Researcher: The target is a helix-turn-helix domain-containing protein from Neobacillus: MYYGKYKMGEVIRRLRIEKQLTIEQVAEHCGVKNKYIIQLEEDLHSDIEFTLLWYIASIFDMKPHELFKEIDKGNEDFYRRMREERKKHLFTITEQRRRRKKLDLQKKITHNFKNKHNTHQLKIKNHF

The starting design is an 82-residue minibinder: MSSERLRRRLNFVAFILAFLLYMFSGEKDPERIAREAKREARKGPEGLRRVIERVERAVRRKPIGREDAFGVLEYAREKLRR

This is the structural model for those sequences.
């Protein structure tokens, strides 16, 4: 059963590659299809069988608490990166809004100037 | 520590403890286990310390995987102190 939204796929992929293991080797050890491990490494599962992480720690030659520690670190790094990306996005939107306001003001000033000149000329003509 | 960071820490400990309860307590309903752990996490660290004691009792009754489970429990305790 998957509990909460923990981003563990990057950590599991990294550790698998460091241990020089293929997706096939991990899947065989865990008793699951290769596609299941691919989806796990992409964080595409809505729930995860609890025993899976125990078997993964085993084939990674890690104690379970060591695997959980790595997942914890990776999850905190993921949320840190998401906050950084959100800051970049807000900055871009703010700059685009500032540019749009500047252009709209310039258009408004130009439009008002042209209207004053046209009105003034019509008044002169209407005197005869 | 921000309250968002504290909440993530408590939720992660709840995840660990639900995992151990499923493995060691004989309970076979993962959704009920997860709901109970979440409920205790909402009470703060003290709620999760009570869950730790429950898990520890279950782990002591099982001969296989006990040392590894105690390692996870100690990690959970450490996360709750800090």

How does it sit?

Modeller: Every structure and outcome here is a computed prediction rather than an assay result. The binder's first helix lays F12, F15, I16 and F19 across a hydrophobic target surface that includes Y6, F50, W54 and F68. Its fourth helix runs along target P64 to D72, with salt bridges around the edges.

Researcher: Is the predicted effect of K38R+G71A+K79L on affinity enhancing, neutral or detrimental?

Modeller: Enhancing, so this becomes the working design. Alanine suits a helix better than glycine, and its methyl group at 71 rests against target H65. Leucine at 79 gives up a salt bridge to target D72, while position 38 has no lasting contact either way. Binder R5 also pairs with target E76. No single mutation can take the credit.

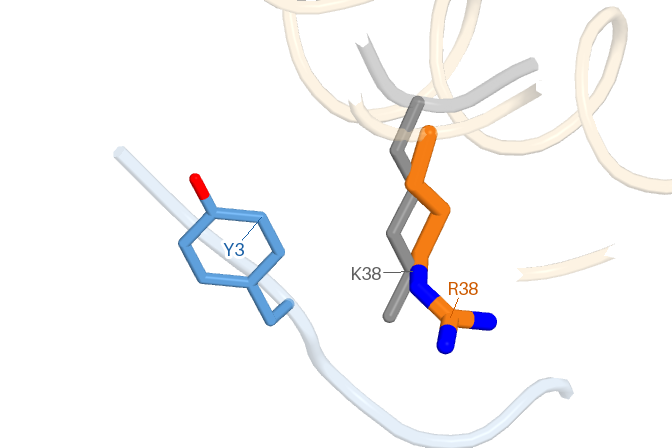
K38R near target Y3, with the old side chain gray, the new one orange and target residues blue. Dashes in these pictures mark polar contacts in a single prediction; a bond that most other predictions lack is treated as absent in the text.

Researcher: Compared with the working design, does R5F+F19W+Y75L improve predicted binding?

Modeller: No, it declines, and the binder shifts. The larger tryptophan hydrogen-bonds to the backbone of target F50 and reaches P64. However, position 5 trades its salt bridge with target E76 for contact with R83, and leucine at 75 cannot keep the hydrogen bond to target D72. The gains apparently fail to cover the losses.

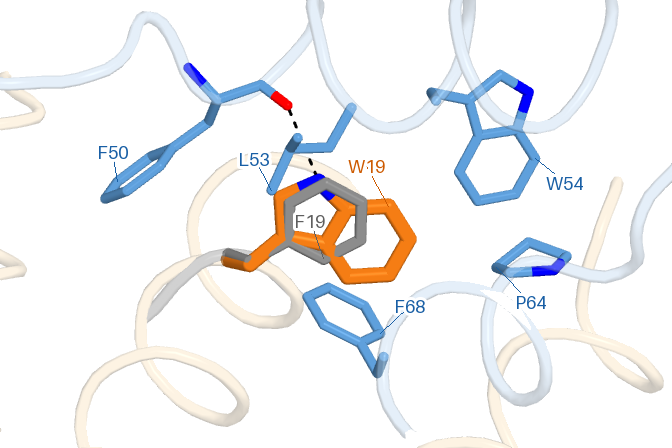
F19W among target F50, L53, W54, P64 and F68.

Researcher: Would you rate R7E+Y22F+Y75F positive, negative or null for predicted affinity?

Modeller: Null, most likely, so the working design stays. Position 7 remains off the interface. Without their hydroxyls, ring 22 still meets target F50 and T51, and ring 75 still meets target F68 and K69, now lying against D72 instead of hydrogen-bonding to it. The hydroxyls appear dispensable.

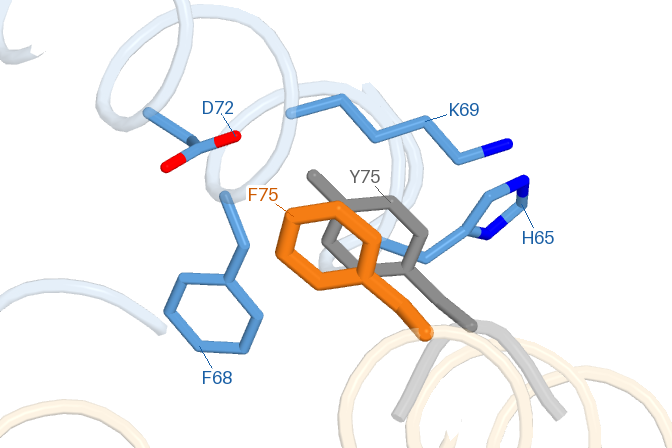
Y75F beside target H65, F68, K69 and D72.

Researcher: Is R7L+F12K+A69W expected to bind better, worse or the same?

Modeller: Far worse, with no reliable placement on the target. Binder F12 normally nestles among target Y6, F68, I71 and D72, and burying a lysine charge in that largely hydrophobic site is plausibly costly. Tryptophan at 69 might also crowd target W54, which the alanine only grazes.

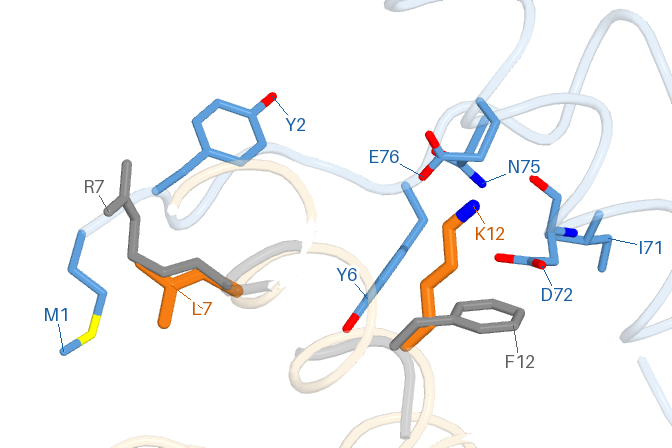
F12K and R7L laid onto the earlier design's pose, with target residues including Y6, I71 and D72.

Researcher: Does R8K+F24V+G65Y reduce predicted affinity?

Modeller: Yes, sharply. Lysine at 8 loses arginine's salt bridge to target E76 and most of its contact with Y79. The small valine at 24 no longer reaches target W54, and the new tyrosine at 65, which does, seems a poor substitute.

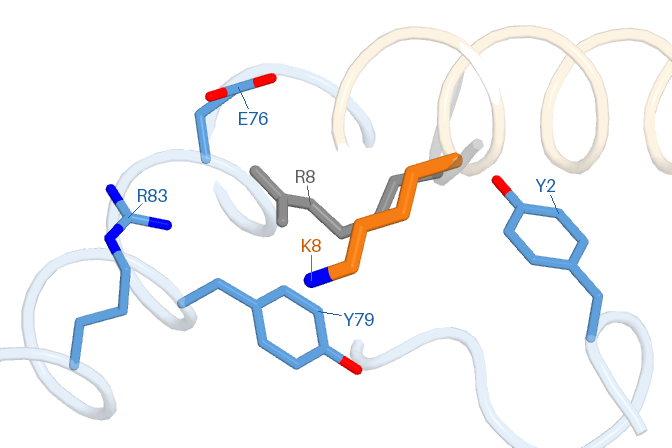
R8K near target Y2, E76, Y79 and R83.

Researcher: How would you classify the predicted effect of Y22R+M23A+G65V?

Modeller: Detrimental. Arginine at 22 forms salt bridges with target D47 and E49 but abandons the ring's packing against F50 and T51. Alanine at 23 touches target F50 yet loses methionine's reach to T51 and W54, and valine at 65 adds little. Exposed charge pairs may not repay lost packing.

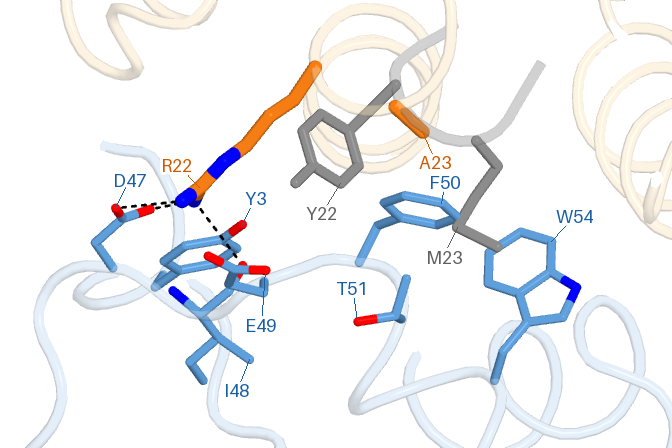
Y22R and M23A near target D47, E49, F50, T51 and W54.

Researcher: Does modelled binding improve with N11S+A18G+L79K?

Modeller: No, it falls a long way, although lysine at 79 restores the salt bridge to target D72. Serine at 11 loses what little contact asparagine has. Glycine at 18 removes a methyl group from against target F50 and may loosen the first helix. Binder R8 also loses its pairing with target E76.

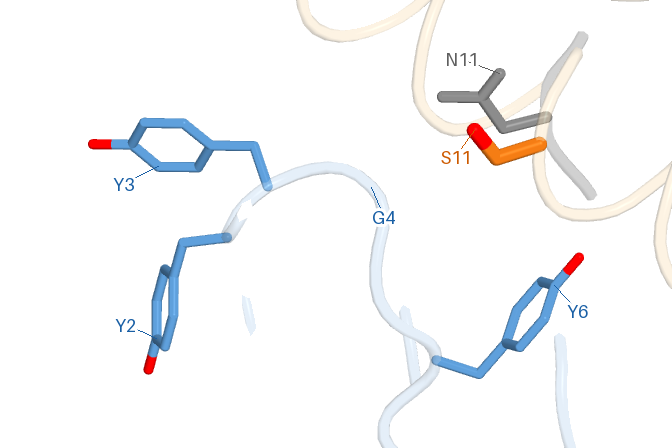
N11S near target Y2, Y3, G4 and Y6.

Researcher: What is your predicted rating for F12L+A69I+A71P?

Modeller: Strongly negative, and no dependable bound arrangement emerges. Leucine is hydrophobic but may underfill the site that binder F12 occupies beside target Y6 and F68. Proline at 71 could just as well be responsible, since it disrupts backbone hydrogen bonding in the helix facing target H65.

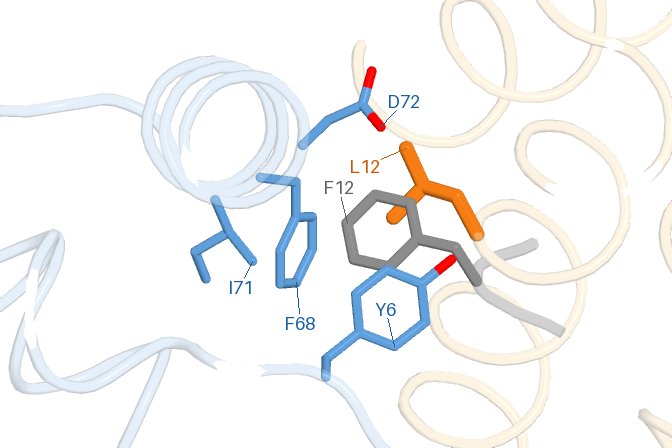
F12L among target Y6, F68, I71 and D72.

Researcher: Is R8V+F15M+I16V+Y22I better, worse or the same in the predictions?

Modeller: Much worse, again without a trustworthy pose. All four residues normally touch the target: binder R8 at E76 and Y79, F15 at F50, L53 and F68, I16 at F68, and Y22 at F50 and T51. Removing the rings and shortening the other side chains probably spoils the fit.

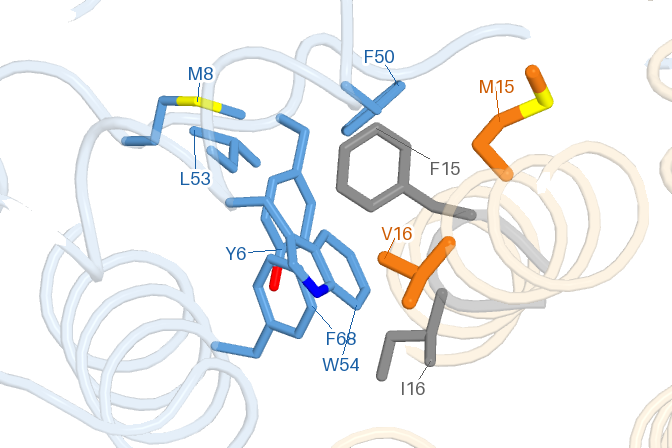
F15M and I16V facing target Y6, M8, F50, L53, W54 and F68.

Researcher: Does R7E+E31K+F70L+Y75F lower the computed affinity?

Modeller: No, it raises it, and this is the new working design. Binder E31 sits near target D47, like charge against like, and lysine turns that into a salt bridge. Ring 75 keeps its packing, positions 7 and 70 stay off the interface, and binder R8 loses its bridge to target E76. Since R7E and Y75F also appear in a neutral design, the charge reversal is a plausible cause, though F70L could contribute.

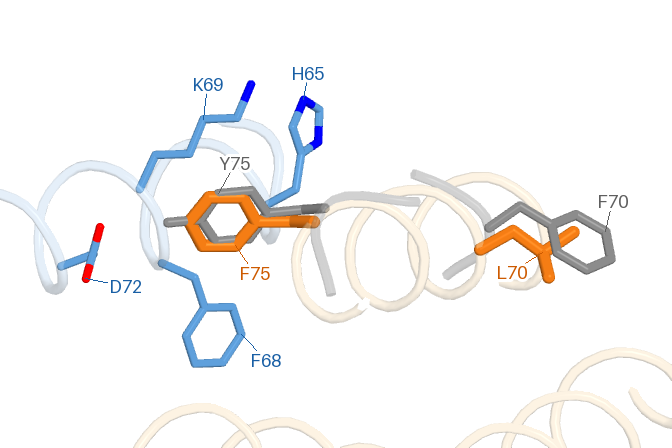
Y75F and F70L, with target H65, F68, K69 and D72.

Researcher: Is R5E+N11M+Y22F predicted to be enhancing, neutral or detrimental?

Modeller: Neutral, so it is not kept. Reversing the charge at 5 swaps a salt bridge with target E76 for one with R83, while binder R82 picks up E76. That edge seems to accommodate either charge. Methionine at 11 settles against target G4, and ring 22 stays on target F50.

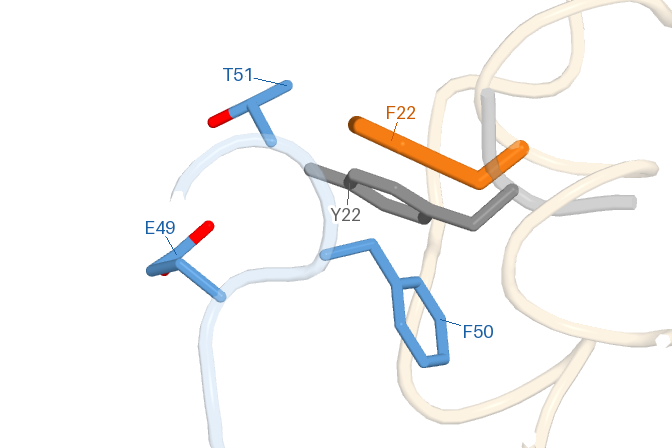
Y22F beside target E49, F50 and T51.

Researcher: Against the working design, is predicted binding improved by F15I+L79D+R82L?

Modeller: No, it drops steeply, and the binder's placement is uncertain. Isoleucine probably cannot span target Y6, M8, F50, L53 and F68 as binder F15 does. The other mutations remove binder R82's salt bridge to target D72 and put a negative charge near that same aspartate.

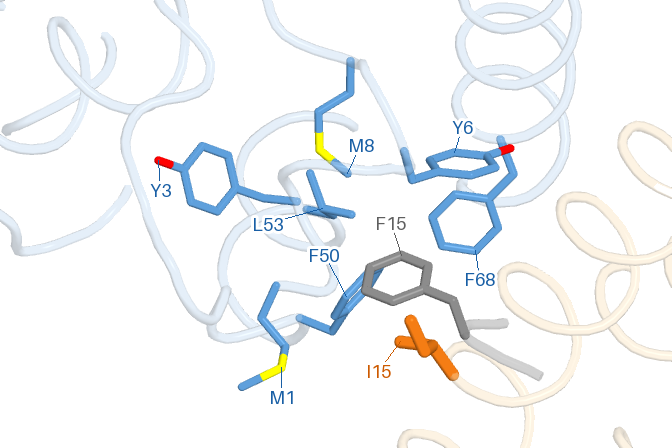
F15I with target residues including Y6, M8, F50, L53 and F68.

Researcher: Positive, negative or null for the modelled affinity of M23T+A34V+A71L?

Modeller: Probably null, and the working design stands. Threonine at 23 loses target T51 but keeps W54 and hydrogen-bonds to it. Valine at 34 reaches target F50, and leucine at 71 meets target H65 as alanine does. These positions seem to allow some variation.

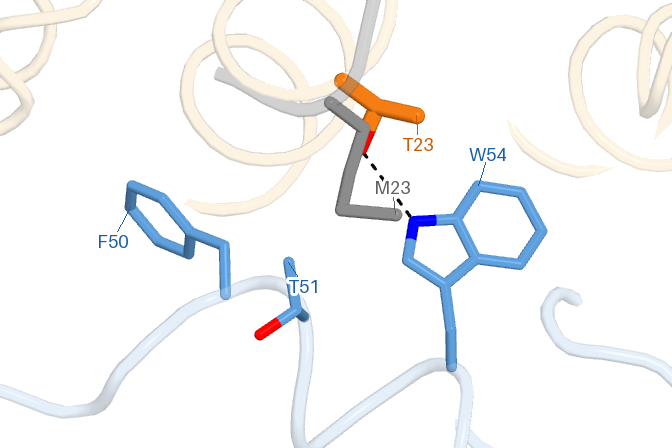
M23T beside target F50, T51 and W54.

Researcher: Is F12M+A14L+L79A predicted to be better, worse or the same?

Modeller: Far worse. Methionine at 12 retains target Y6 and D72 but loses F68 and I71, and binder F15, A18 and M23 also shed contacts. Positions 14 and 79 hardly touch the target before or after. Every design replacing binder F12 fares badly, which suggests its ring matters, although none changes it alone.

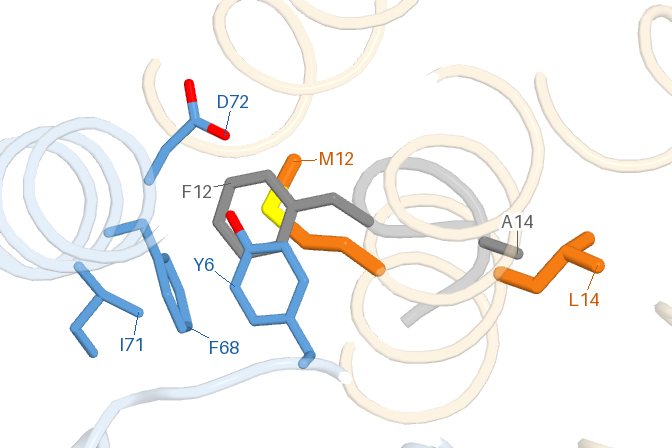
F12M and A14L, with target Y6, F68, I71 and D72.

Researcher: Is R5I+A14T+D68L+F75H expected to reduce affinity?

Modeller: Yes, greatly, leaving no convincing pose. Hydrophobic side chains at 5 and 68 cannot form the salt bridges to target E76 and K63. Histidine at 75 offers a smaller, more polar ring to target F68 and K69. Any of these could contribute.

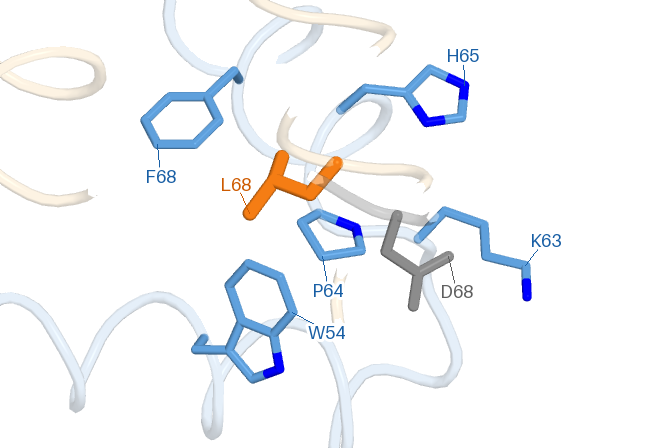
D68L laid onto the earlier design's pose, with target W54, K63, P64, H65 and F68.

Researcher: How do the predictions classify N11M+A34L+A69G?

Modeller: Enhancing, so it becomes the working design. Leucine at 34 reaches target I48, where alanine makes no lasting contact. Methionine at 11 only brushes target G4, and glycine at 69 gives up a faint touch on target W54. The added hydrophobic contact is a reasonable explanation, but it is not isolated.

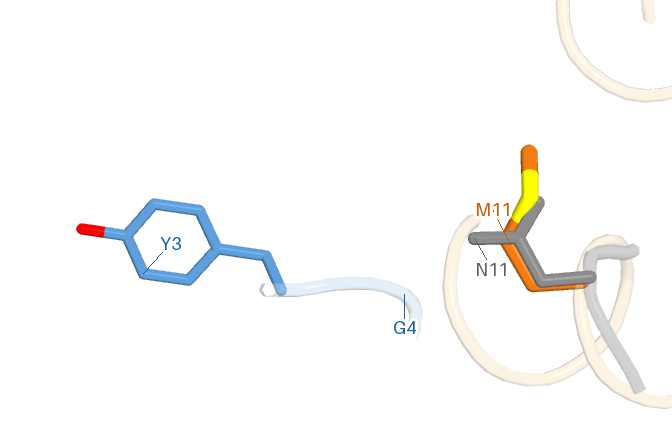
N11M near target Y3 and G4.

Researcher: Which design is best overall?

Modeller: That last one, predicted to bind far better than the start, with a confidently modelled interface. It carries R7E+N11M+E31K+A34L+K38R+A69G+F70L+G71A+Y75F+K79L.

Its sequence is: MSSERLERRLMFVAFILAFLLYMFSGEKDPKRILREARREARKGPEGLRRVIERVERAVRRKPIGREDGLAVLEFARELLRR

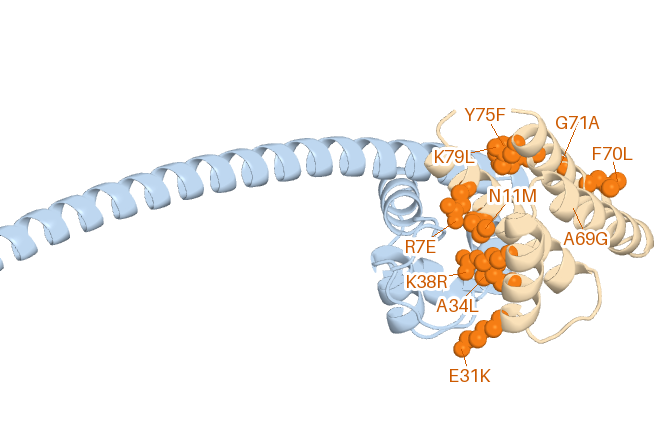
The final complex, with the target pale blue, the binder pale orange and side chains that differ from the start as orange spheres.

Researcher: What does this target want from a binder?

Modeller: The predictions favor phenylalanines at binder 12, 15 and 19, covering the hydrophobic surface formed by target Y6, F50, W54 and F68, supported by binder I16, A18, M23, F24 and V72. Tyrosine or phenylalanine suits 22 and 75. Around that core, they favor leucine at 34 for target I48, alanine at 71 for target H65, lysine at 31 for target D47, aspartate at 68 for target K63, and arginines at 8 and 82 for target Y79 and D72.

They disfavor designs that shrink or charge the central rings, put glycine at 18 or proline at 71, place acids beside target D47 or D72, or trade packing for exposed salt bridges. Because the mutations come in groups, each preference remains an inference.